Editing a minibinder along the edge of a target strand

The edge of a beta strand poses an awkward chemical problem. Its backbone offers hydrogen bonds to any strand that lines up beside it, but the side chains around it mix greasy surfaces with charges. A partner has to hold that backbone alignment while finding suitable company for both. Our site belongs to a protein annotated as DNA-directed RNA polymerase subunit RPC12/RpoP, from an unclassified Breznakia, and the sequence may represent just one domain.

Here is the target: MNTRIFEIECSNCNHTWFVKTDTIFHDHIHKQIKFAFYDGSFFKRKCSNCGELIDFKCPLVYYFTDKNILICLGCEAHNEQAKSYNVSSIGEFVENLKIIDYGCTMEEIIALKKKLINYDKLIFDSFADNCYFFQTRDGIIAIEKIVKVR

And here is the starting binder, 94 residues long: MKFRVIVVIRLPGDEFFRVDIELYDRALLRLLPRFLRYRNIYGAELLSMEIERDDDETIYRLIVRFRGRIYEVTIIFFRIDDYRVIQIIYKRIR

The predicted pose of the binder on its target:
């Protein structure tokens, strides 16, 4: 069990309370948690005093079991047999999860971002049917690799 | 030959609008419908469309009205190396 207790302070009313949550997740065990990461609901908690939704950030580890990849937010996980990606922001954590979850590699996404460096900051959104989708500040970029054979 | 395509744009606040446009590049038409499959998509009015095309890129410049707001939507079709790229940019101008 990887359940931890965090003391947090409400930014609205200064009340402090405790949040109990798991901080280490495995893709084949915790099959639904990634959707709470994607929609941001994991990172919001209701203040027990005033009811305001308050930002919550904690150290997190997400393990892709079959791929042997760890995505780590605000901590470092050591596993001699696994590749780890350590990030410091929720946005980076969610983006890295999506990259692996959609079946891409970090290296290929980094390479695509470099090719488009003059257009905007790109945030990986999805991959389907040989087409990569990125969100930008003011829009969307879709990229399809050209197949030379008909 | 012209192809009618629905372009869906995500706005701040989880609102979406869509606008019908006519495209002249059949090869690039396949990429637009894959951009967004969202709920809460509302119709917007196409006020104008300009098309610029050369050997390297095609640019659609749209003026769109949505709920009293005016947006400039630019759709750029181009290539980088062995990739086809569609870039969509929107900007509220009124």
């Amino acid at each position: 069990m990887n359940t931890r207790i965090f003391e947090i302070e409400c930014s609205n009313c200064n009340h402090t309370w405790f949040v109990k949550t798991d901080t280490i997740f495995h893709d084949h065990i915790h099959k639904q948690i990634k959707f709470a990461f994607y929609d941001g609901s994991f990172f919001k908690r209701k203040c027990s005093n005033c009811g305001e939704l308050i930002d919550f950030k904690c150290p997190l580890v997400y393990y892709f079991t079959d791929k042997n990849i760890l995505i780590c937010l605000g901590c470092e996980a050591h596993n001699e047999q696994a590749k780890s990606y350590n990030v410091s922001s929720i946005g980076e954590f969610v983006e890295n999860l999506k990259i692996i979850d959609y079946g891409c590699t970090m290296e290929e996404i980094i390479a695509l971002k470099k090719k488009l460096i003059n257009y905007d900051k790109l945030i990986f959104d999805s991959f389907a049917d040989n087409c990569y989708f990125f969100q930008t500040r003011d829009g969307i970029i879709a990229i399809e690799k050209i197949v030379k054979v008909r | 030959m012209k192809f009618r395509v629905i372009v869906v744009i995500r706005l701040p606040g989880d609102e979406f609008f869509r606008v019908d446009i006519e495209l002249y590049d059949r090869a690039l038409l396949r990429l637009l419908p894959r951009f967004l499959r969202y709920r809460n998509i509302y119709g917007a009015e196409l006020l104008s469309m300009e098309i610029e095309r050369d050997d390297d890129e095609t640019i659609y410049r749209l003026i769109v009205r949505f709920r009293g707001r005016i947006y400039e939507v630019t759709i750029i079709f181009f290539r980088i190396d062995d990739y086809r790229v569609i870039q969509i940019i929107y900007k509220r101008i009124r």

Every structure here is computed, and every effect comes from comparing predicted interfaces, so nothing is measured.

At the outset, the binder's sixth strand and the loop leading into it run alongside the target. Binder residues D82, R84, I86, I88 and Y90 make backbone hydrogen bonds with target residues I146, E144, A142, I140 and D138, respectively. The binder's Y83 nestles among the target's L112, K115 and I143, and its D81 forms a salt bridge with K115. At each step, a script edits the best binder so far, which we will call the working design. All edits are to the binder.

We begin with Q87H and I88L together, and the pair is predicted to bind better. Both sit in the sixth strand. Glutamine 87 rests against the target's Y119 and I141. Histidine keeps those neighbours, reaches the target's T136 too, and hydrogen bonds to both Y119 and T136. A flat ring with polar nitrogens plausibly suits this partly greasy, partly polar spot. Leucine 88 simply retains the backbone bond to the target's I140. The histidine is the tempting explanation, but the edits arrive together and we cannot divide the credit. Both enter the working design.

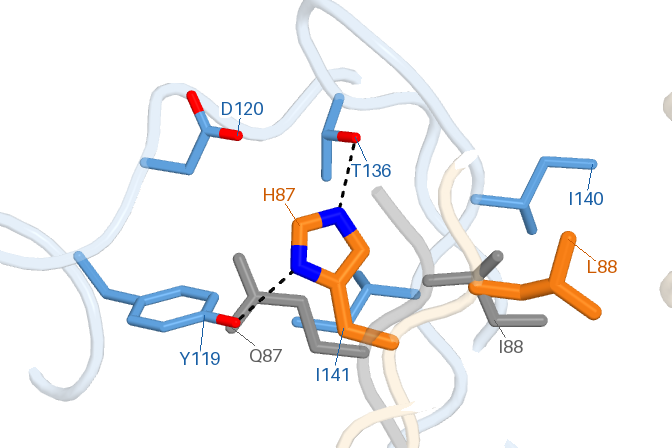
Q87H and I88L beside target residues Y119, T136, I140 and I141, with old side chains in gray, new ones in orange and the target's residues in blue. Dashes in these pictures mark polar contacts in a single prediction; only those that persist from model to model count as bonds in the text.

Next comes V85I, in the same strand, and computed binding goes down. Valine touches the target's I141 and I143, whereas isoleucine, despite its extra carbon, touches only I143. Contacts shift farther away as well, with the binder's R34 losing a salt bridge to the target's D129 and its F35 leaving F133. Perhaps the space is already filled, and a larger side chain nudges the partners out of their fit. Valine stays.

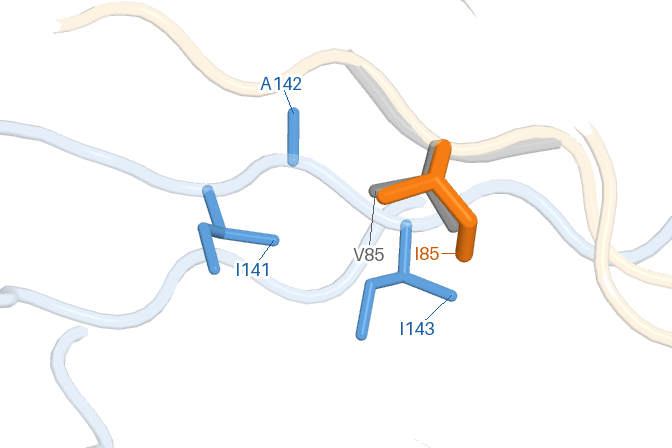
V85I with target residues I141, A142 and I143.

I76T, in the fifth strand, is expected to hurt. Isoleucine only grazes the target's Y119, and the smaller, more polar threonine has no lasting contact with the target. The binder's R34 again loses D129, and its Y83 slips off the target's E144. So little changes at position 76 itself that any explanation is tentative. We set the edit aside.

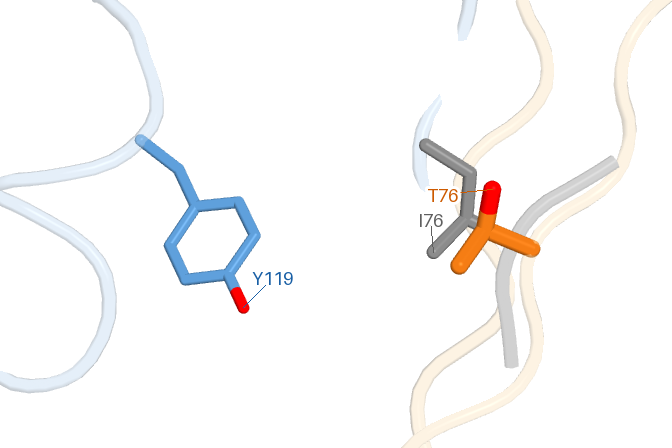
I76T and the target's Y119.

With Y38R and I80N together, the binder is predicted to bind far worse. Beforehand, Y38, in a loop, hydrogen bonds to the target's D125 and lies against I140, while I80, in the fifth strand, covers the target's K115 and L116. Afterwards there is no reliable pose from which to read contacts. Trading an aromatic ring for a charge and a hydrocarbon for an amide could spoil either patch, but we cannot tell which matters. Neither edit is kept.

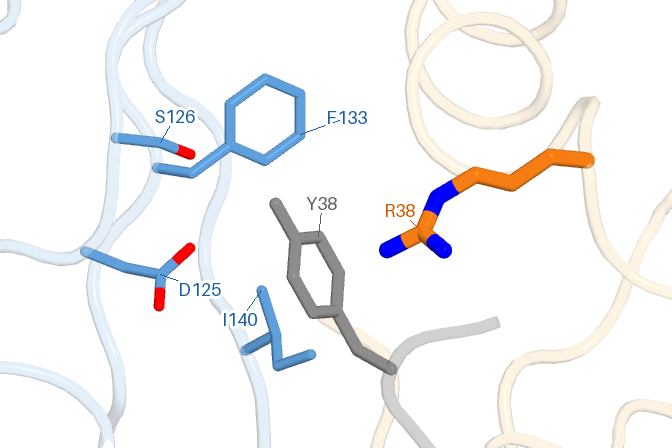
Y38R near target residues D125, S126, F133 and I140, with the variant laid onto the earlier design's pose.

R34V, a loop edit, leaves computed binding about where it is. Arginine pairs with the target's D129 and leans on F133. Valine gives up the charge pair, but keeps F133 and adds the target's C131, while the binder's F35 and Y38 come away from I140. One reading is that a little nonpolar packing serves as well here as a salt bridge. With no gain, the working design keeps its arginine.

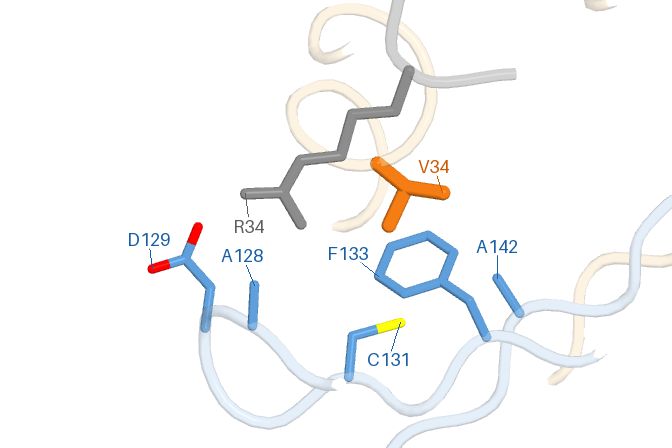
R34V among target residues D129, C131, F133 and A142.

Back in the sixth strand, L88K is predicted to destabilize the complex severely. Leucine makes a backbone hydrogen bond with the target's I140, and with lysine the binder no longer settles into a trustworthy pose. Lysine has the same backbone atoms, so the trouble presumably starts with its side chain. Isoleucine and leucine both support the pairing, which suggests that this position needs a hydrophobic residue, possibly to hold the binder's own strand in place. Leucine remains.

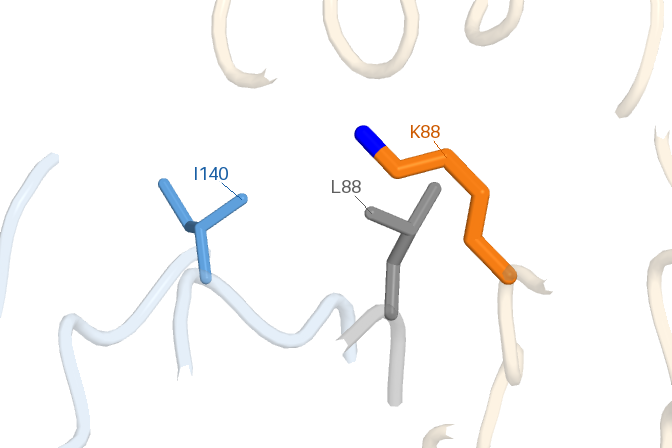
L88K next to the target's I140.

R30E reverses a charge in the first helix, and the binder is predicted to bind about as well as before. Arginine forms a salt bridge with the target's E144, and glutamate puts a negative charge near that same acid. You might expect a penalty for this. Its absence suggests that the pairing contributes little, perhaps because these flexible side chains can turn toward water. The edit is not carried forward.

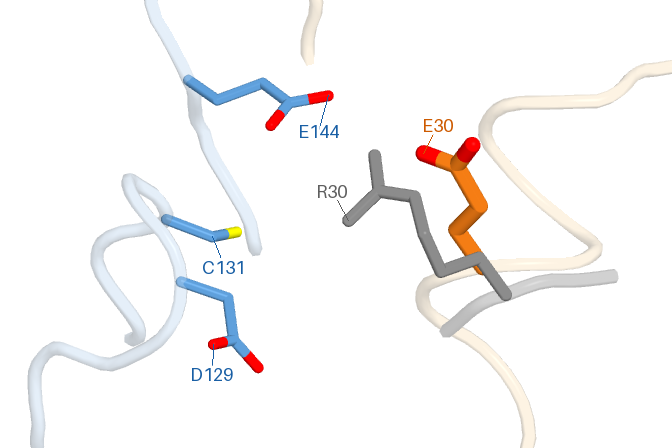
R30E with target residues D129, C131 and E144.

Y38Q is expected to make little difference. The tyrosine's hydrogen bond to the target's D125 and its packing on I140 both disappear, and glutamine finds no stable partner. The binder's R30 and R84 also lose their salt bridges to the target's E144, as does R34 to D129. Apparently this design can spare quite a lot around the strand pairing. We continue with tyrosine.

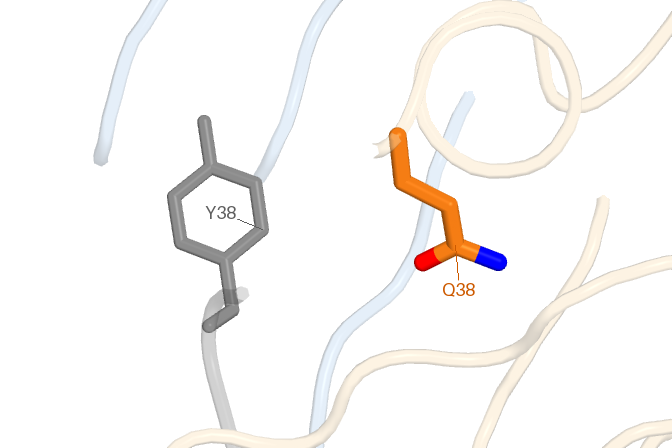
Y38Q, with the old binder laid onto the new pose and no target residue close enough to be drawn.

Now I86A trims a side chain in the middle of the sixth strand, and computed binding goes up. The backbone bond to the target's A142 is there before and after. What changes is the neighbourhood: the binder's L31 leaves the target's C131 and settles onto A142, I143 and E144, while its F35 lets go of F133 and A142. A reasonable inference is that removing bulk makes room for the first helix to approach the target strand. Alanine joins the working design.

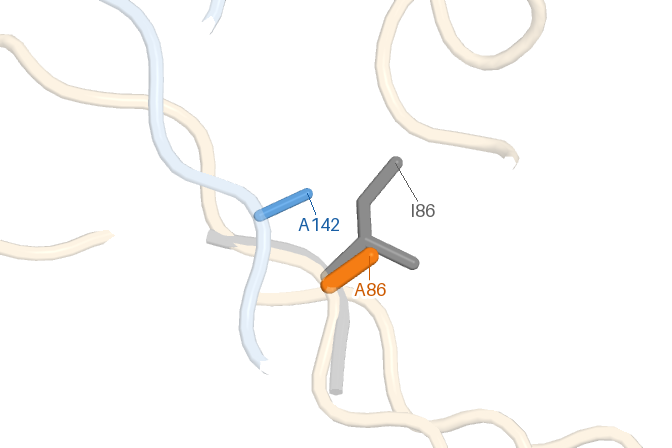
I86A opposite the target's A142.

R30T combined with D82W is expected to hurt a great deal. Threonine 30 hydrogen bonds to the target's E144, but lacks arginine's salt bridge there and its bond to the backbone of D129. In the loop before the sixth strand, tryptophan 82 keeps the backbone bond to the target's I146 but loses aspartate's contact with K145. Since position 30 tolerates a charge reversal in the earlier design, suspicion falls on the bulky ring replacing a small acid beside a lysine. Neither edit is tested alone, however, so that remains a guess. Both are dropped.

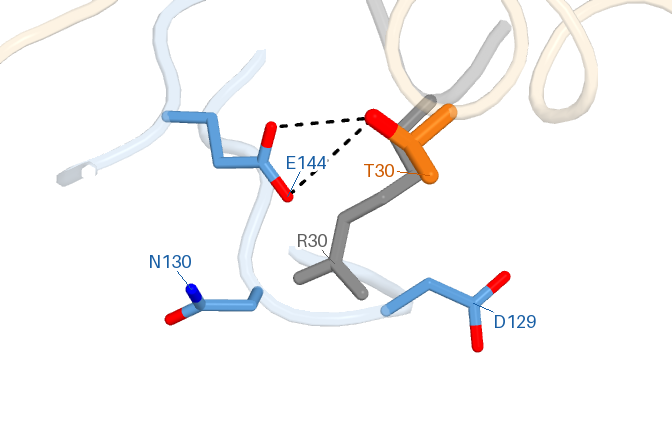
R30T near target residues D129, N130 and E144.

With R34G, the binder is predicted to bind worse. The salt bridge to the target's D129 goes, and glycine merely brushes F133. Recall that valine loses the same salt bridge at no apparent cost, albeit in an earlier design. The likelier problem is therefore the absence of a side chain, which leaves little to pack with and may loosen the loop. Arginine is retained.

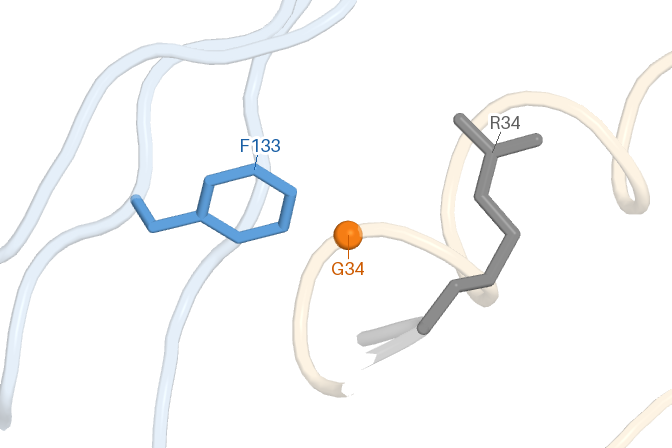
R34G and the target's F133, with the old binder laid onto the new pose.

I6N, over in the first strand, is predicted to stabilize the complex. Neither isoleucine nor asparagine makes a persistent contact with the target, and the one change we see is that the binder's R34 loses its salt bridge to D129. The contacts do not explain this result, though an effect through the binder's own fold is possible. We carry asparagine forward.

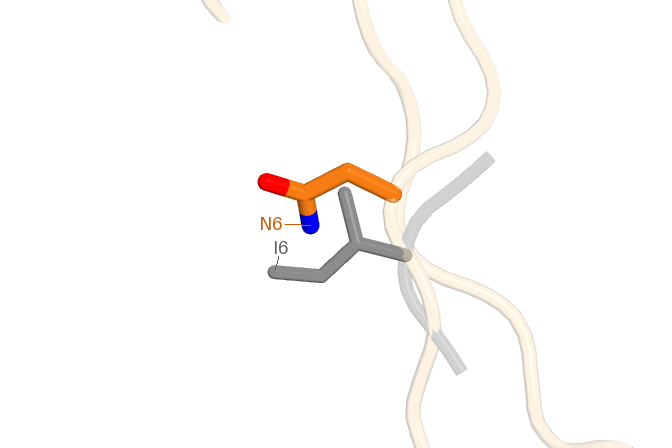
I6N, with no target residue near enough to be drawn.

In that same strand, F3W and V5I together send computed binding down. Both enlarge hydrophobic side chains, and neither position engages the target before or after. Elsewhere, the binder's L31 leaves the target's A142 and I143, and its P33 leaves I140. New contacts, including a salt bridge from the binder's D82 to the target's K145, evidently do not compensate. Added bulk may reshape the binder enough to displace its helix, although we cannot blame either edit individually. The working design is unchanged.

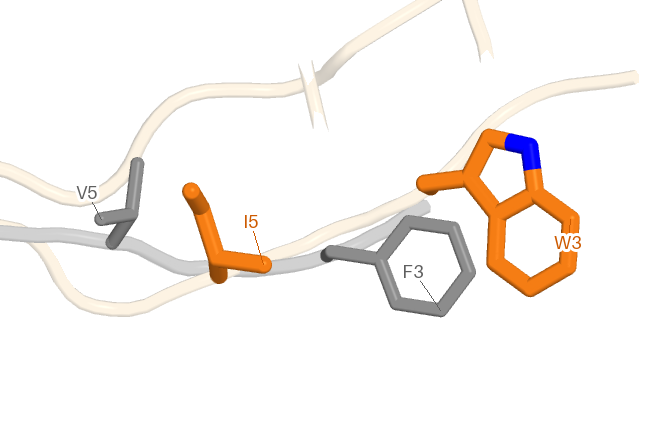
F3W and V5I, with no target residue within drawing range.

I80L is predicted to destabilize the complex. By now isoleucine has only a light touch on the target's K115 and L116, and leucine rests on K115 alone. The two are equally large and similarly greasy, so shape is the probable issue. Isoleucine branches close to the backbone, which tends to suit a strand such as this one. We keep it.

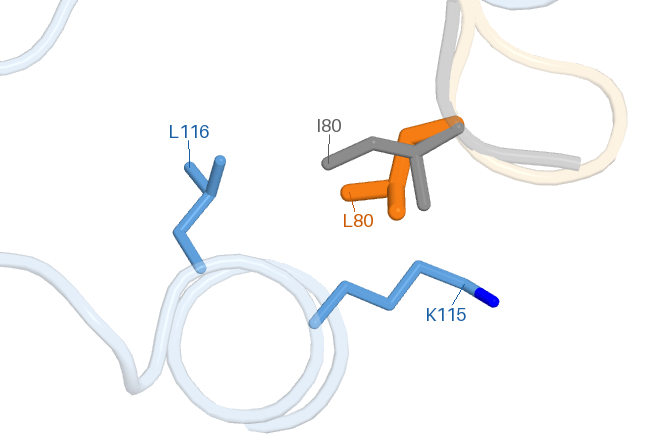
I80L beside target residues K115 and L116.

For Y38N, computed binding falls. In the current working design, tyrosine has no regular contact with the target, and asparagine has none either. The binder's L31, P33 and Y90 lose their packing on the target's I143, I140 and D138, respectively, while other contacts form, including that D82 to K145 salt bridge. Glutamine is tolerated here earlier, so we cannot say the ring is essential. The shorter amide may disturb the loop, or the intervening edits may have changed what the loop needs. Tyrosine stays.

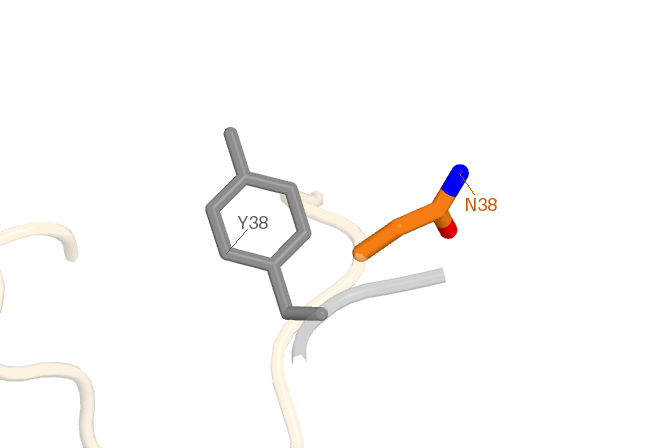
Y38N, with no target residue close enough to appear.

I76T comes up again, and this time it is expected neither to help nor to hurt. Neither residue holds a contact with the target, while the binder's I80 picks up the target's Y119. Isoleucine 76 no longer grazes Y119 and so may have less to lose than before. The same edit can fare differently once its surroundings change. It is not adopted.

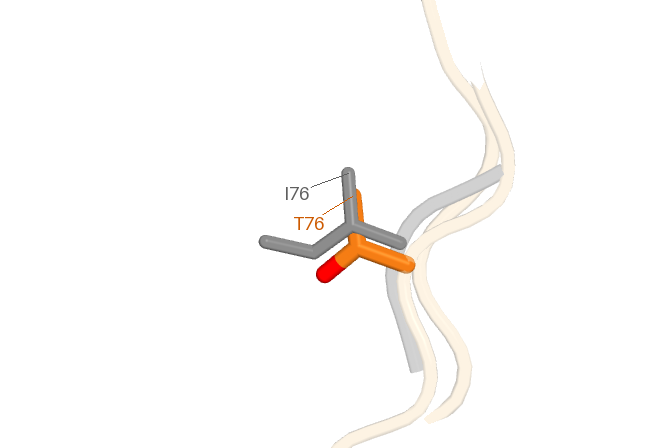
I76T in the later working design, with no target residue close enough to be drawn.

That leaves the best design overall, which carries I6N, I86A, Q87H and I88L. It has a confidently modelled interface and is predicted to bind far better than the starting binder.

Its sequence is: MKFRVNVVIRLPGDEFFRVDIELYDRALLRLLPRFLRYRNIYGAELLSMEIERDDDETIYRLIVRFRGRIYEVTIIFFRIDDYRVAHLIYKRIR

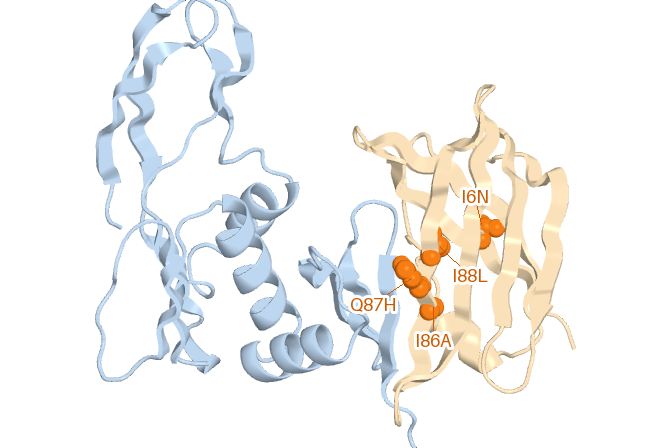
The whole final complex, with the target in pale blue, the binder in pale orange and the side chains that differ from the start as orange spheres.

So what does this target want? The predictions favor a binder that pairs backbone to backbone with target residues D138 through I146, using binder positions 82, 84, 86, 88 and 90. Along that strand they favor valine at 85 against the target's I143, a small alanine at 86 with the binder's L31 packed nearby, and a hydrophobic residue at 88. Histidine at 87, beside the target's Y119 and I141, is favored in combination with leucine at 88. The best design also keeps Y83 against the target's L112 and K115, D81 paired with K115, and R84 paired with E144, although none of those is tested by an edit.

Around this core, the predictions favor isoleucine at 80, a side chain of some substance at 34 and, for unclear reasons, asparagine at 6. The salt bridges from binder positions 30 and 34 appear dispensable. They argue against lysine at 88, extra bulk at 85, leucine at 80, glycine at 34 and asparagine at 38, and against the pairs Y38R with I80N, R30T with D82W, and F3W with V5I. Above all, they favor side chains that fit comfortably enough to leave the strand pairing undisturbed.